Target, a response regulator: MLKAVILDANAVARNLLTSVLNNGGHEVVGDANLAPASLARVIRLKPQIVCIDIGETNEEGLAIIDQLRRELPKALLFLVSAKIDATILQAAQQRGVHGFIVKPFNSVAVLTSIRNTILRIAKQQRAAAQPPADTQDSAALDNSSAPDAV

Starting nanobody, numbered sequentially along the chain: DVQLVESGGGLVQAGGSLRLSCAASGFTEDILLMYWGRQAPGKGREWVSGILWDGGAIYYASSVKGRFTISRDNAKNTLYLQMNNLKPEDTALYYCATLTYSRRGGNPLPEYWGQGTQVTVSS

The two are predicted to dock like this:
């Protein structure tokens, strides 16, 4: 069970996703639109999961993702979108988005995406903590926080 | 190396069906997205349908929704596209593509492409 917030301009979408997450064993502790005061409020809730629909993938929307990553660095960030294409996914990943949720919501797909994202990030964190067998000194010179496959 | 090999294209009459396959191999990173695109003669590339690999969420372009069905076999990293009620407008080179998670954060995600399989729908 993880604490979640939902950021979406569409109140119906926020209510639907709240039902999915609560029924899936997560606790939705807040939901809001994307206004700056609303963002500041949900950031203070210290969520572990953030589901955000920025609408169009433009500079303004991506800046909100940057803010969430900066202010909630331990939270898992999920981009919610009605559209998927490689450009959207690349832009979001470049900003540090961890997972993706597609509208209209399918409860099994949403909950599976969250679980698999948690598992993937945990696997990456374990790999980054293990010293490479033959490159321990080289790993110290490579100060990458992402897993570095050898 | 990553390889994407499409198959199942061919010539079919309008109203007919084809099933495309895309076999993917050689990945060292986790798959984020696998998708089908198409390119008709004299046109740009068109996004057709894709699957987010972690959750299995599926997207269809409006032009194919209800006629095409995307599916996958996770064990084989294989993507399928069942195309029903084909129209001459569906004539195109169909290609499979994959976006994977980067091994290092902050870099562009690696994207891999197949060579494509031709689908020709005669009236």
């Amino acid at each position: 069970m993880l604490k979640a917030v939902i950021l979406d301009a569409n109140a119906v979408a926020r209510n639907l996703l709240t039902s999915v997450l609560n029924n899936g064993g997560h606790e939705v502790v807040g939901d809001a639109n994307l206004a700056p005061a609303s963002l500041a409020r949900v950031i203070r809730l210290k969520p572990q999961i953030v589901c955000i629909d920025i609408g169009e993938t433009n500079e303004e929307g991506l800046a909100i993702i940057d803010q969430l990553r900066r202010e909630l660095p331990k939270a898992l960030l999920f981009l919610v979108s009605a559209k998927i294409d490689a450009t959207i996914l690349q832009a979001a990943q470049q900003r540090g988005v961890h997972g993706f949720i597609v509208k209209p919501f399918n409860s099994v797909a949403v909950l599976t995406s969250i679980r698999n994202t948690i598992l993937r990030i945990a696997k990456q964190q374990r790999a980054a903590a293990q010293p490479p067998a033959d490159t321990q000194d080289s790993a110290a010179l490579d100060n990458s926080s992402a897993p570095d496959a050898v | 190396d990553v390889q994407l090999v499409e198959s199942g294209g061919g010539l079919v009459q309008a109203g007919g069906s084809l099933r495309l396959s895309c076999a993917a191999s050689g990945f060292t990173e986790d798959i984020l997205l696998m998708y089908w695109g198409r390119q008709a003669p004299g046109k740009g590339r068109e996004w057709v349908s894709g699957i987010l690999w972690d959750g299995g969420a599926i997207y269809y372009a409006s032009s194919v929704k209800g006629r095409f069905t995307i599916s996958r076999d996770n064990a084989k990293n294989t993507l399928y596209l069942q195309m029903n009620n084909l129209k001459p407008e569906d004539t195109a080179l169909y290609y499979c593509a994959t976006l994977t998670y980067s091994r290092r954060g902050g870099n562009p995600l690696p994207e891999y492409w197949g060579q494509g399989t031709q689908v020709t729908v005669s009236s």

All structures and binding outcomes below are computed predictions, not measurements.

## Step 1: L52I and L99A

With L52I in CDR2 and L99A in CDR3, the nanobody is predicted to bind worse than the starting design. Beforehand, binder L52 rests against target I84 and F100, and binder L99 against target A86, L89 and Q90. The variant cannot be placed reliably. Isoleucine branches closer to the backbone and alanine is much shorter, so either could loosen the hydrophobic packing. The start remains the running best.

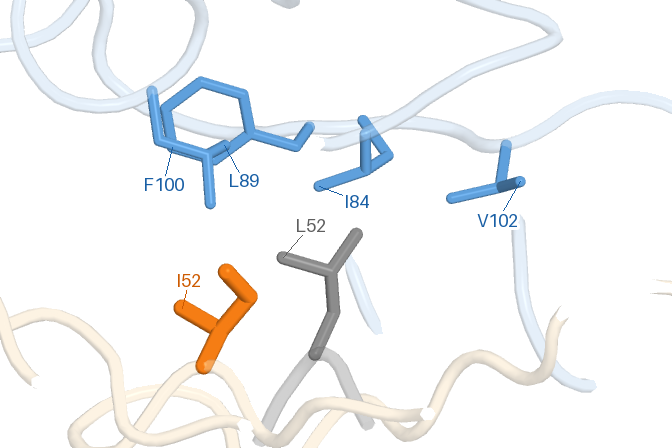
Binder L52I beside target I84, L89, F100 and V102, with the old side chain gray, the new one orange and target residues blue. Throughout, dashed lines are the polar contacts of just the one model drawn; the discussion ignores those that don't recur across predictions.

## Step 2: Y101L and R104S

The CDR3 mutations Y101L and R104S also give worse predicted binding and are dropped. Binder Y101 lies against target Q93 and R120 and hydrogen bonds to that arginine, while binder R104 has no consistent partner. The new contacts are uncertain. Leucine lacks tyrosine's ring and hydroxyl, a plausible cost, although R104S may contribute.

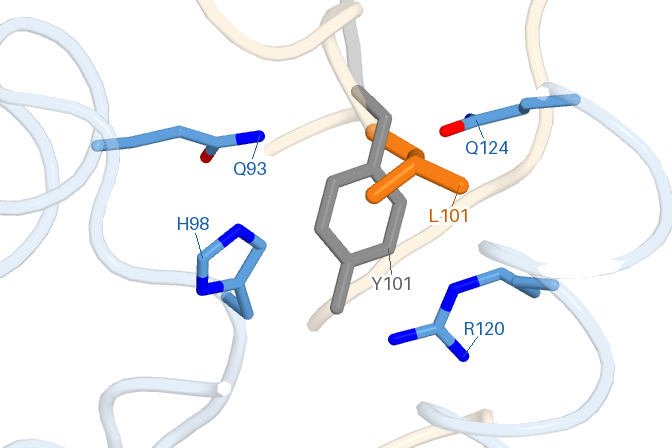
Binder Y101L with target Q93, H98, R120 and Q124.

## Step 3: A57Q

A57Q, alone in CDR2, is predicted to bind far better. The alanine touches only target V102. Glutamine hydrogen bonds to the backbone of target F100 and V102 and to S113, and fits against I101, V102, A109 and V110. Its amide can both donate and accept hydrogen bonds, which probably suits the exposed backbone of this target strand.

The nanobody also shifts. Binder Y59 gains target A82 and K83, and binder N107 gains target Q94, while binder L33 leaves target I84 and binder Y101 leaves target Q93. This variant becomes the running best.

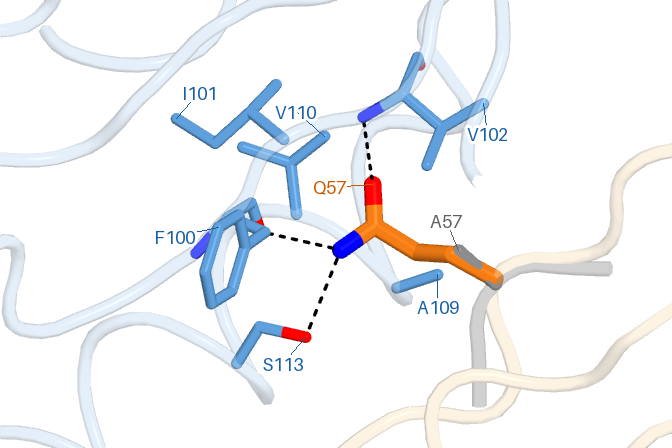
Binder A57Q among target F100, I101, V102, A109, V110 and S113.

## Step 4: L33K and D54S

Combining L33K in CDR1 with D54S in CDR2 makes predicted binding far worse, and neither is kept. In the running best, binder L33 meets target A86 and L89, and binder D54 meets target N116. No dependable arrangement emerges for the variant. A charged lysine probably sits poorly against two nonpolar residues, but its effect is not separated from the serine's.

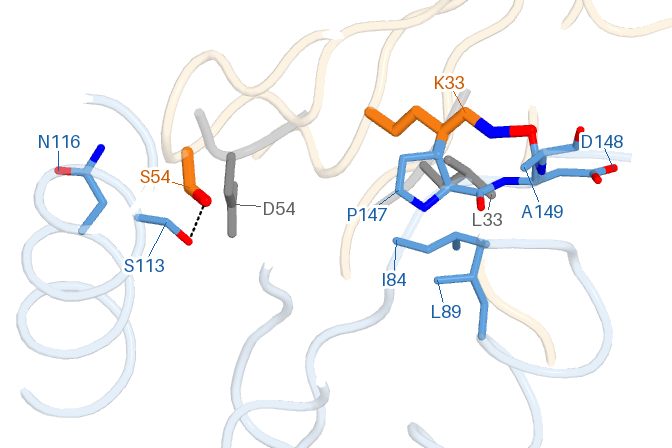
Binder D54S and L33K, with target residues including I84, L89, S113 and N116.

## Step 5: Q57Y

The single mutant Q57Y is expected to bind far worse. Binder Q57 bridges the target's F100 and V102 backbone and S113, whereas with tyrosine the placement of the whole nanobody is uncertain. A rigid ring with one hydroxyl likely cannot reproduce the slender amide's hydrogen bonds. Q57 stays.

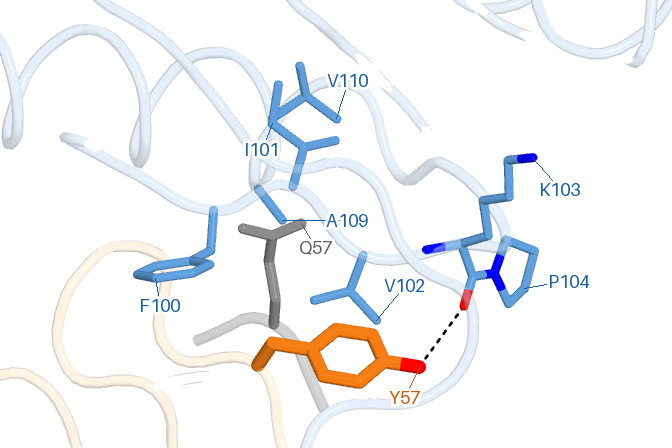
Binder Q57Y near target F100 through P104, A109 and V110.

## Step 6: L33W and Y101I

Predicted binding is far worse with L33W and Y101I, so the running best stands. Binder L33 normally nestles against target A86 and L89, and binder Y101 touches and hydrogen bonds to target R120. The variant has no trustworthy pose. Tryptophan may crowd a site that suits leucine, and isoleucine's side chain cannot form a hydrogen bond. Either could account for the loss.

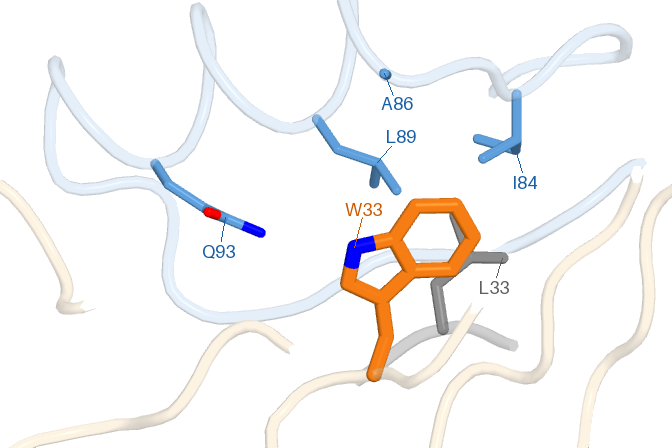
Binder L33W with target I84, A86, L89 and Q93.

## Step 7: L32F, D54S and N107T

The triple mutant L32F, D54S and N107T is predicted to bind far worse and is set aside. The original binder residues contact target F100, N116 and Q94, respectively, and their replacements cannot be located with confidence. One contact in each CDR is altered at once, so the cause stays open. D54S appears here and in step 4, both times with other mutations.

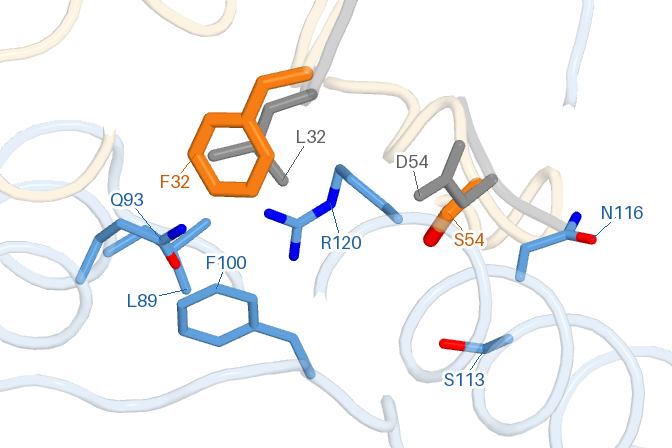
Binder D54S and L32F with target L89, Q93, F100, S113, N116 and R120.

## Step 8: L33M, Q57M and Y59W

Together, L33M, Q57M and Y59W lead to far worse modelled binding. Before the change, binder L33 touches target A86 and L89, binder Y59 touches target A82 and K83, and binder Q57 bonds to the target strand. The new complex is poorly defined. Methionine has roughly glutamine's reach but no amide, making Q57M a likely contributor, though it is not isolated. None of the three is carried forward.

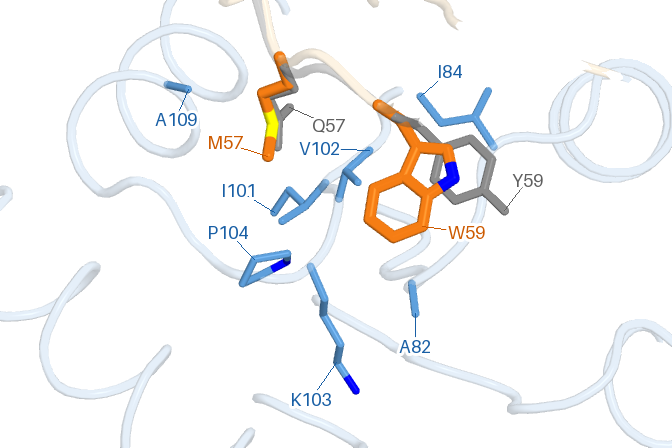
Binder Q57M and Y59W, with target residues including A82, I84, I101, V102 and A109.

## Step 9: L52P and N107D

A variant carrying L52P and N107D is computed to bind far worse. In the running best, binder L52 leans on target L89 and binder N107 on target Q94, but the variant settles into no clear position. Proline could distort CDR2, the loop that presents Q57, while aspartate brings a charge to a neutral contact. Both mutations are discarded.

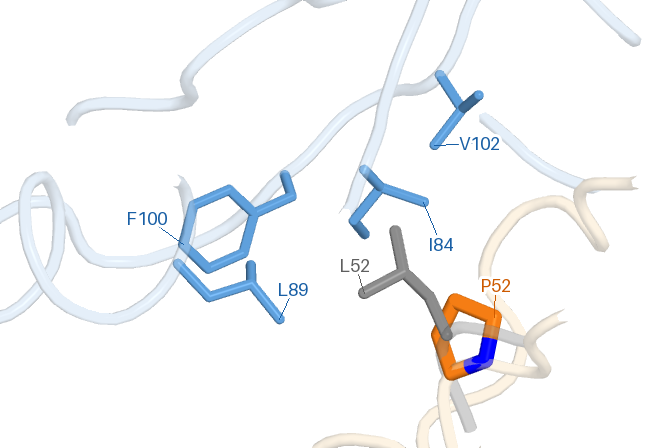
Binder L52P near target I84, L89, F100 and V102.

## Step 10: Q57Y and L109Y

Pairing Q57Y with L109Y gives far worse predicted binding. Binder Y57 keeps the hydrogen bond to the target V102 backbone and contacts V102 and A109, but loses glutamine's bonds to F100 and S113 and its packing against I101 and V110.

Binder L109 lies against target Q93 and bonds through its backbone to target Q90, whereas Y109 only grazes Q90. As the pose moves, binder W47 loses target D85, binder Y59 loses target A82, and binder Y101 loses its hydrogen bond to target R120. Both rings appear to fit poorly, although step 5 shows that Q57Y suffices for a large drop. The running best is unchanged.

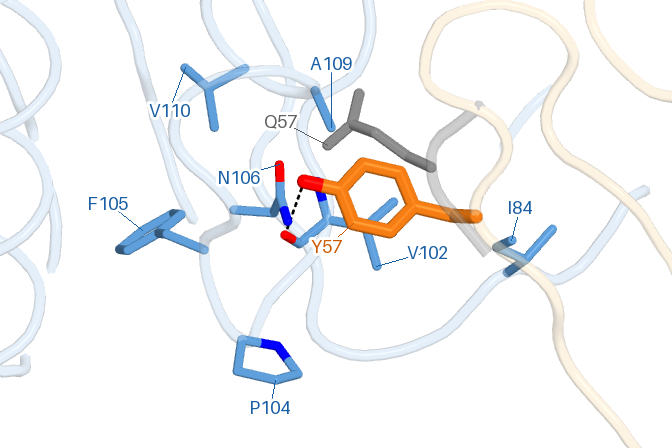
Binder Q57Y, with target residues including I84, V102, A109 and V110.

## Step 11: D54F, L99Y and L109F

With D54F, L99Y and L109F, the design is expected to bind far worse. Binder D54 contacts target N116, binder L99 covers target A86, L89 and Q90, and binder L109 engages target Q90 and Q93. No reliable contacts can be assigned afterwards. Three aromatic rings may be too bulky against these helices, and none is retained.

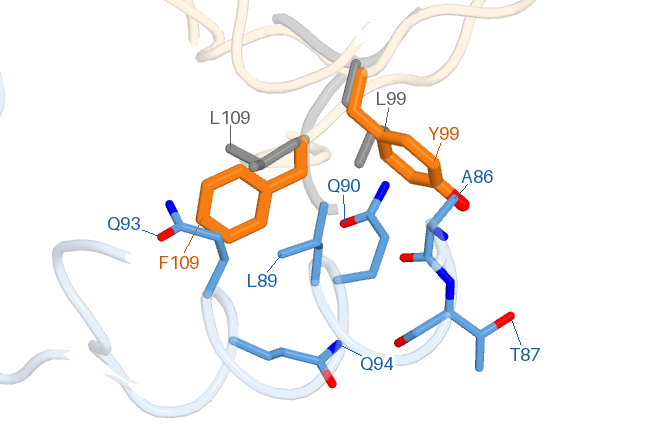
Binder L109F and L99Y, laid onto the earlier design's pose, with target A86, T87, L89, Q90, Q93 and Q94.

## Step 12: T28I and P108T

With T28I in CDR1 and P108T in CDR3, the design is predicted to bind better. Binder position 28 has no lasting target contact before or after. Binder P108 just brushes target Q90, and T108 has no regular partner, so local contacts do not explain the gain.

The pose does shift: binder D54 now touches and hydrogen bonds to target S113, and the backbone of binder G55 bonds to the same serine. An indirect effect on loop shape is plausible, though neither mutation can take the credit alone. Both enter the running best.

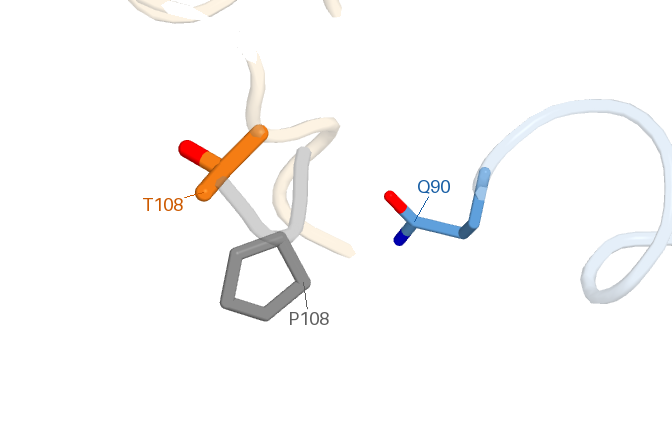
Binder P108T near target Q90, with the old binder laid onto the new pose.

## Step 13: L99Y, R104V and E111M

The CDR3 mutations L99Y, R104V and E111M leave predicted binding far worse and are not kept. Binder L99 sits against target A86 and L89, while binder R104 and E111 only skim target A140 and A86, respectively. The variant's position is unresolved. Crowding by tyrosine is a reasonable suspicion, consistent with step 11, but two charges also disappear.

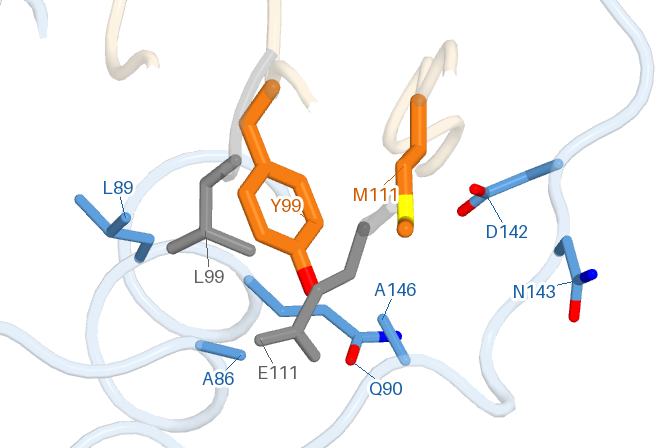
Binder L99Y and E111M, with target residues including A86, L89 and Q90.

## Step 14: G106P

G106P in CDR3 leaves predicted binding about the same. Glycine makes only glancing contact with target Q93, and proline forms a backbone hydrogen bond to it. Meanwhile, binder N107 loses both its packing against target Q94 and its bond to that residue's backbone. The gain and losses may cancel, and the running best keeps glycine.

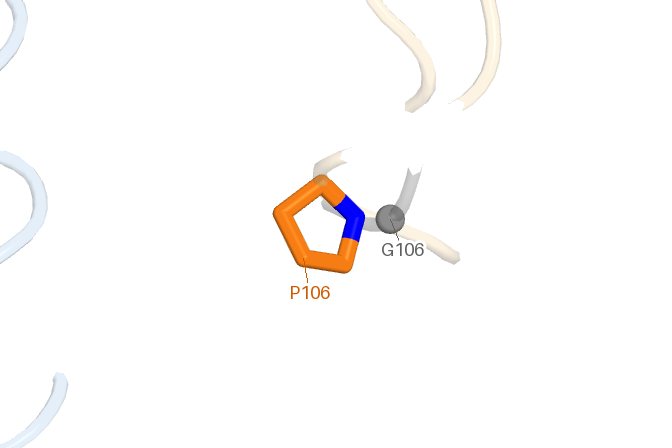
Binder G106P, with no target residue close enough to be drawn.

## Step 15: G105N, G106P and T108S

Combining G105N, G106P and T108S yields better predicted binding. Binder P106 again bonds through its backbone to target Q93. This time binder N107 trades its earlier hydrogen bond to target Q94 for one joining the two backbones. Binder position 105 still has no stable contact, and S108 lightly touches target Q93 where T108 had no steady partner.

Since G106P alone makes little difference, one or both neighbouring mutations probably matter, perhaps by letting the loop hold both bonds at once. All three are carried forward.

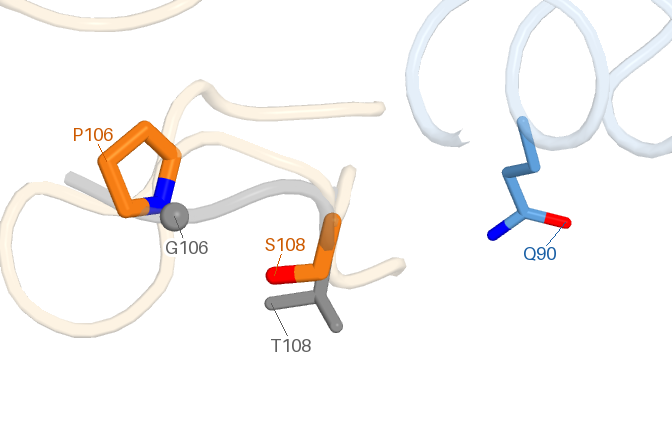
Binder G106P and T108S with target Q90.

## What the predictions favor

The best design of the series comes from step 15: DVQLVESGGGLVQAGGSLRLSCAASGFIEDILLMYWGRQAPGKGREWVSGILWDGGQIYYASSVKGRFTISRDNAKNTLYLQMNNLKPEDTALYYCATLTYSRRNPNSLPEYWGQGTQVTVSS

It differs from the start by T28I, A57Q, G105N, G106P and P108S. It is predicted to bind far better, and its interface is modelled with confidence.

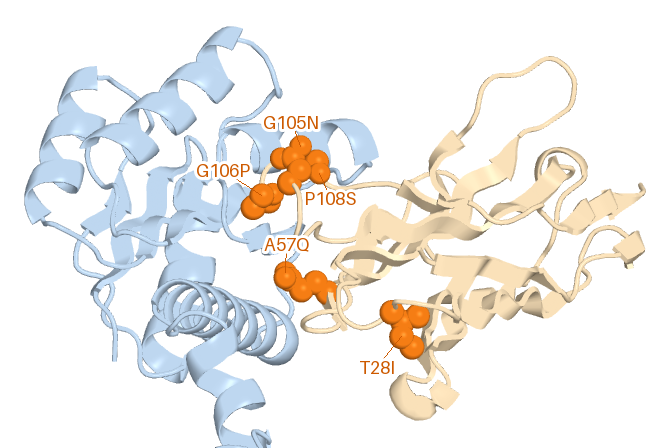
The whole final complex, with the target pale blue, the binder pale orange and side chains that differ from the start as orange spheres.

The clearest preference is for glutamine at binder position 57, linking the target's F100 and V102 backbone to S113. Alanine and tyrosine are each predicted to bind far worse there.

The predictions also favor keeping leucines at binder positions 32, 33, 52, 99 and 109, which cover the target patch around I84, L89, F100 and V102. Aromatic binder residues flank them, with W47 and Y59 along target A82 to A86 and Y101 against target Q93 and R120. This guidance is less certain, since W47 is never varied and the others change only in combinations.

Along the target helices, the favored designs add hydrogen bonds, many from the binder backbone. Binder D54 and G55 engage target S113, D54 also reaches target N116, and binder P106, N107 and L109 bond to target Q93, Q94 and Q90, respectively. Residues with little direct contact may help by shaping these loops.

The predictions argue against giving up the amide of binder Q57. They also disfavor combinations that put charge, bulky rings, proline or a much shorter side chain in place of the leucines, or that replace binder Y101 with an aliphatic residue.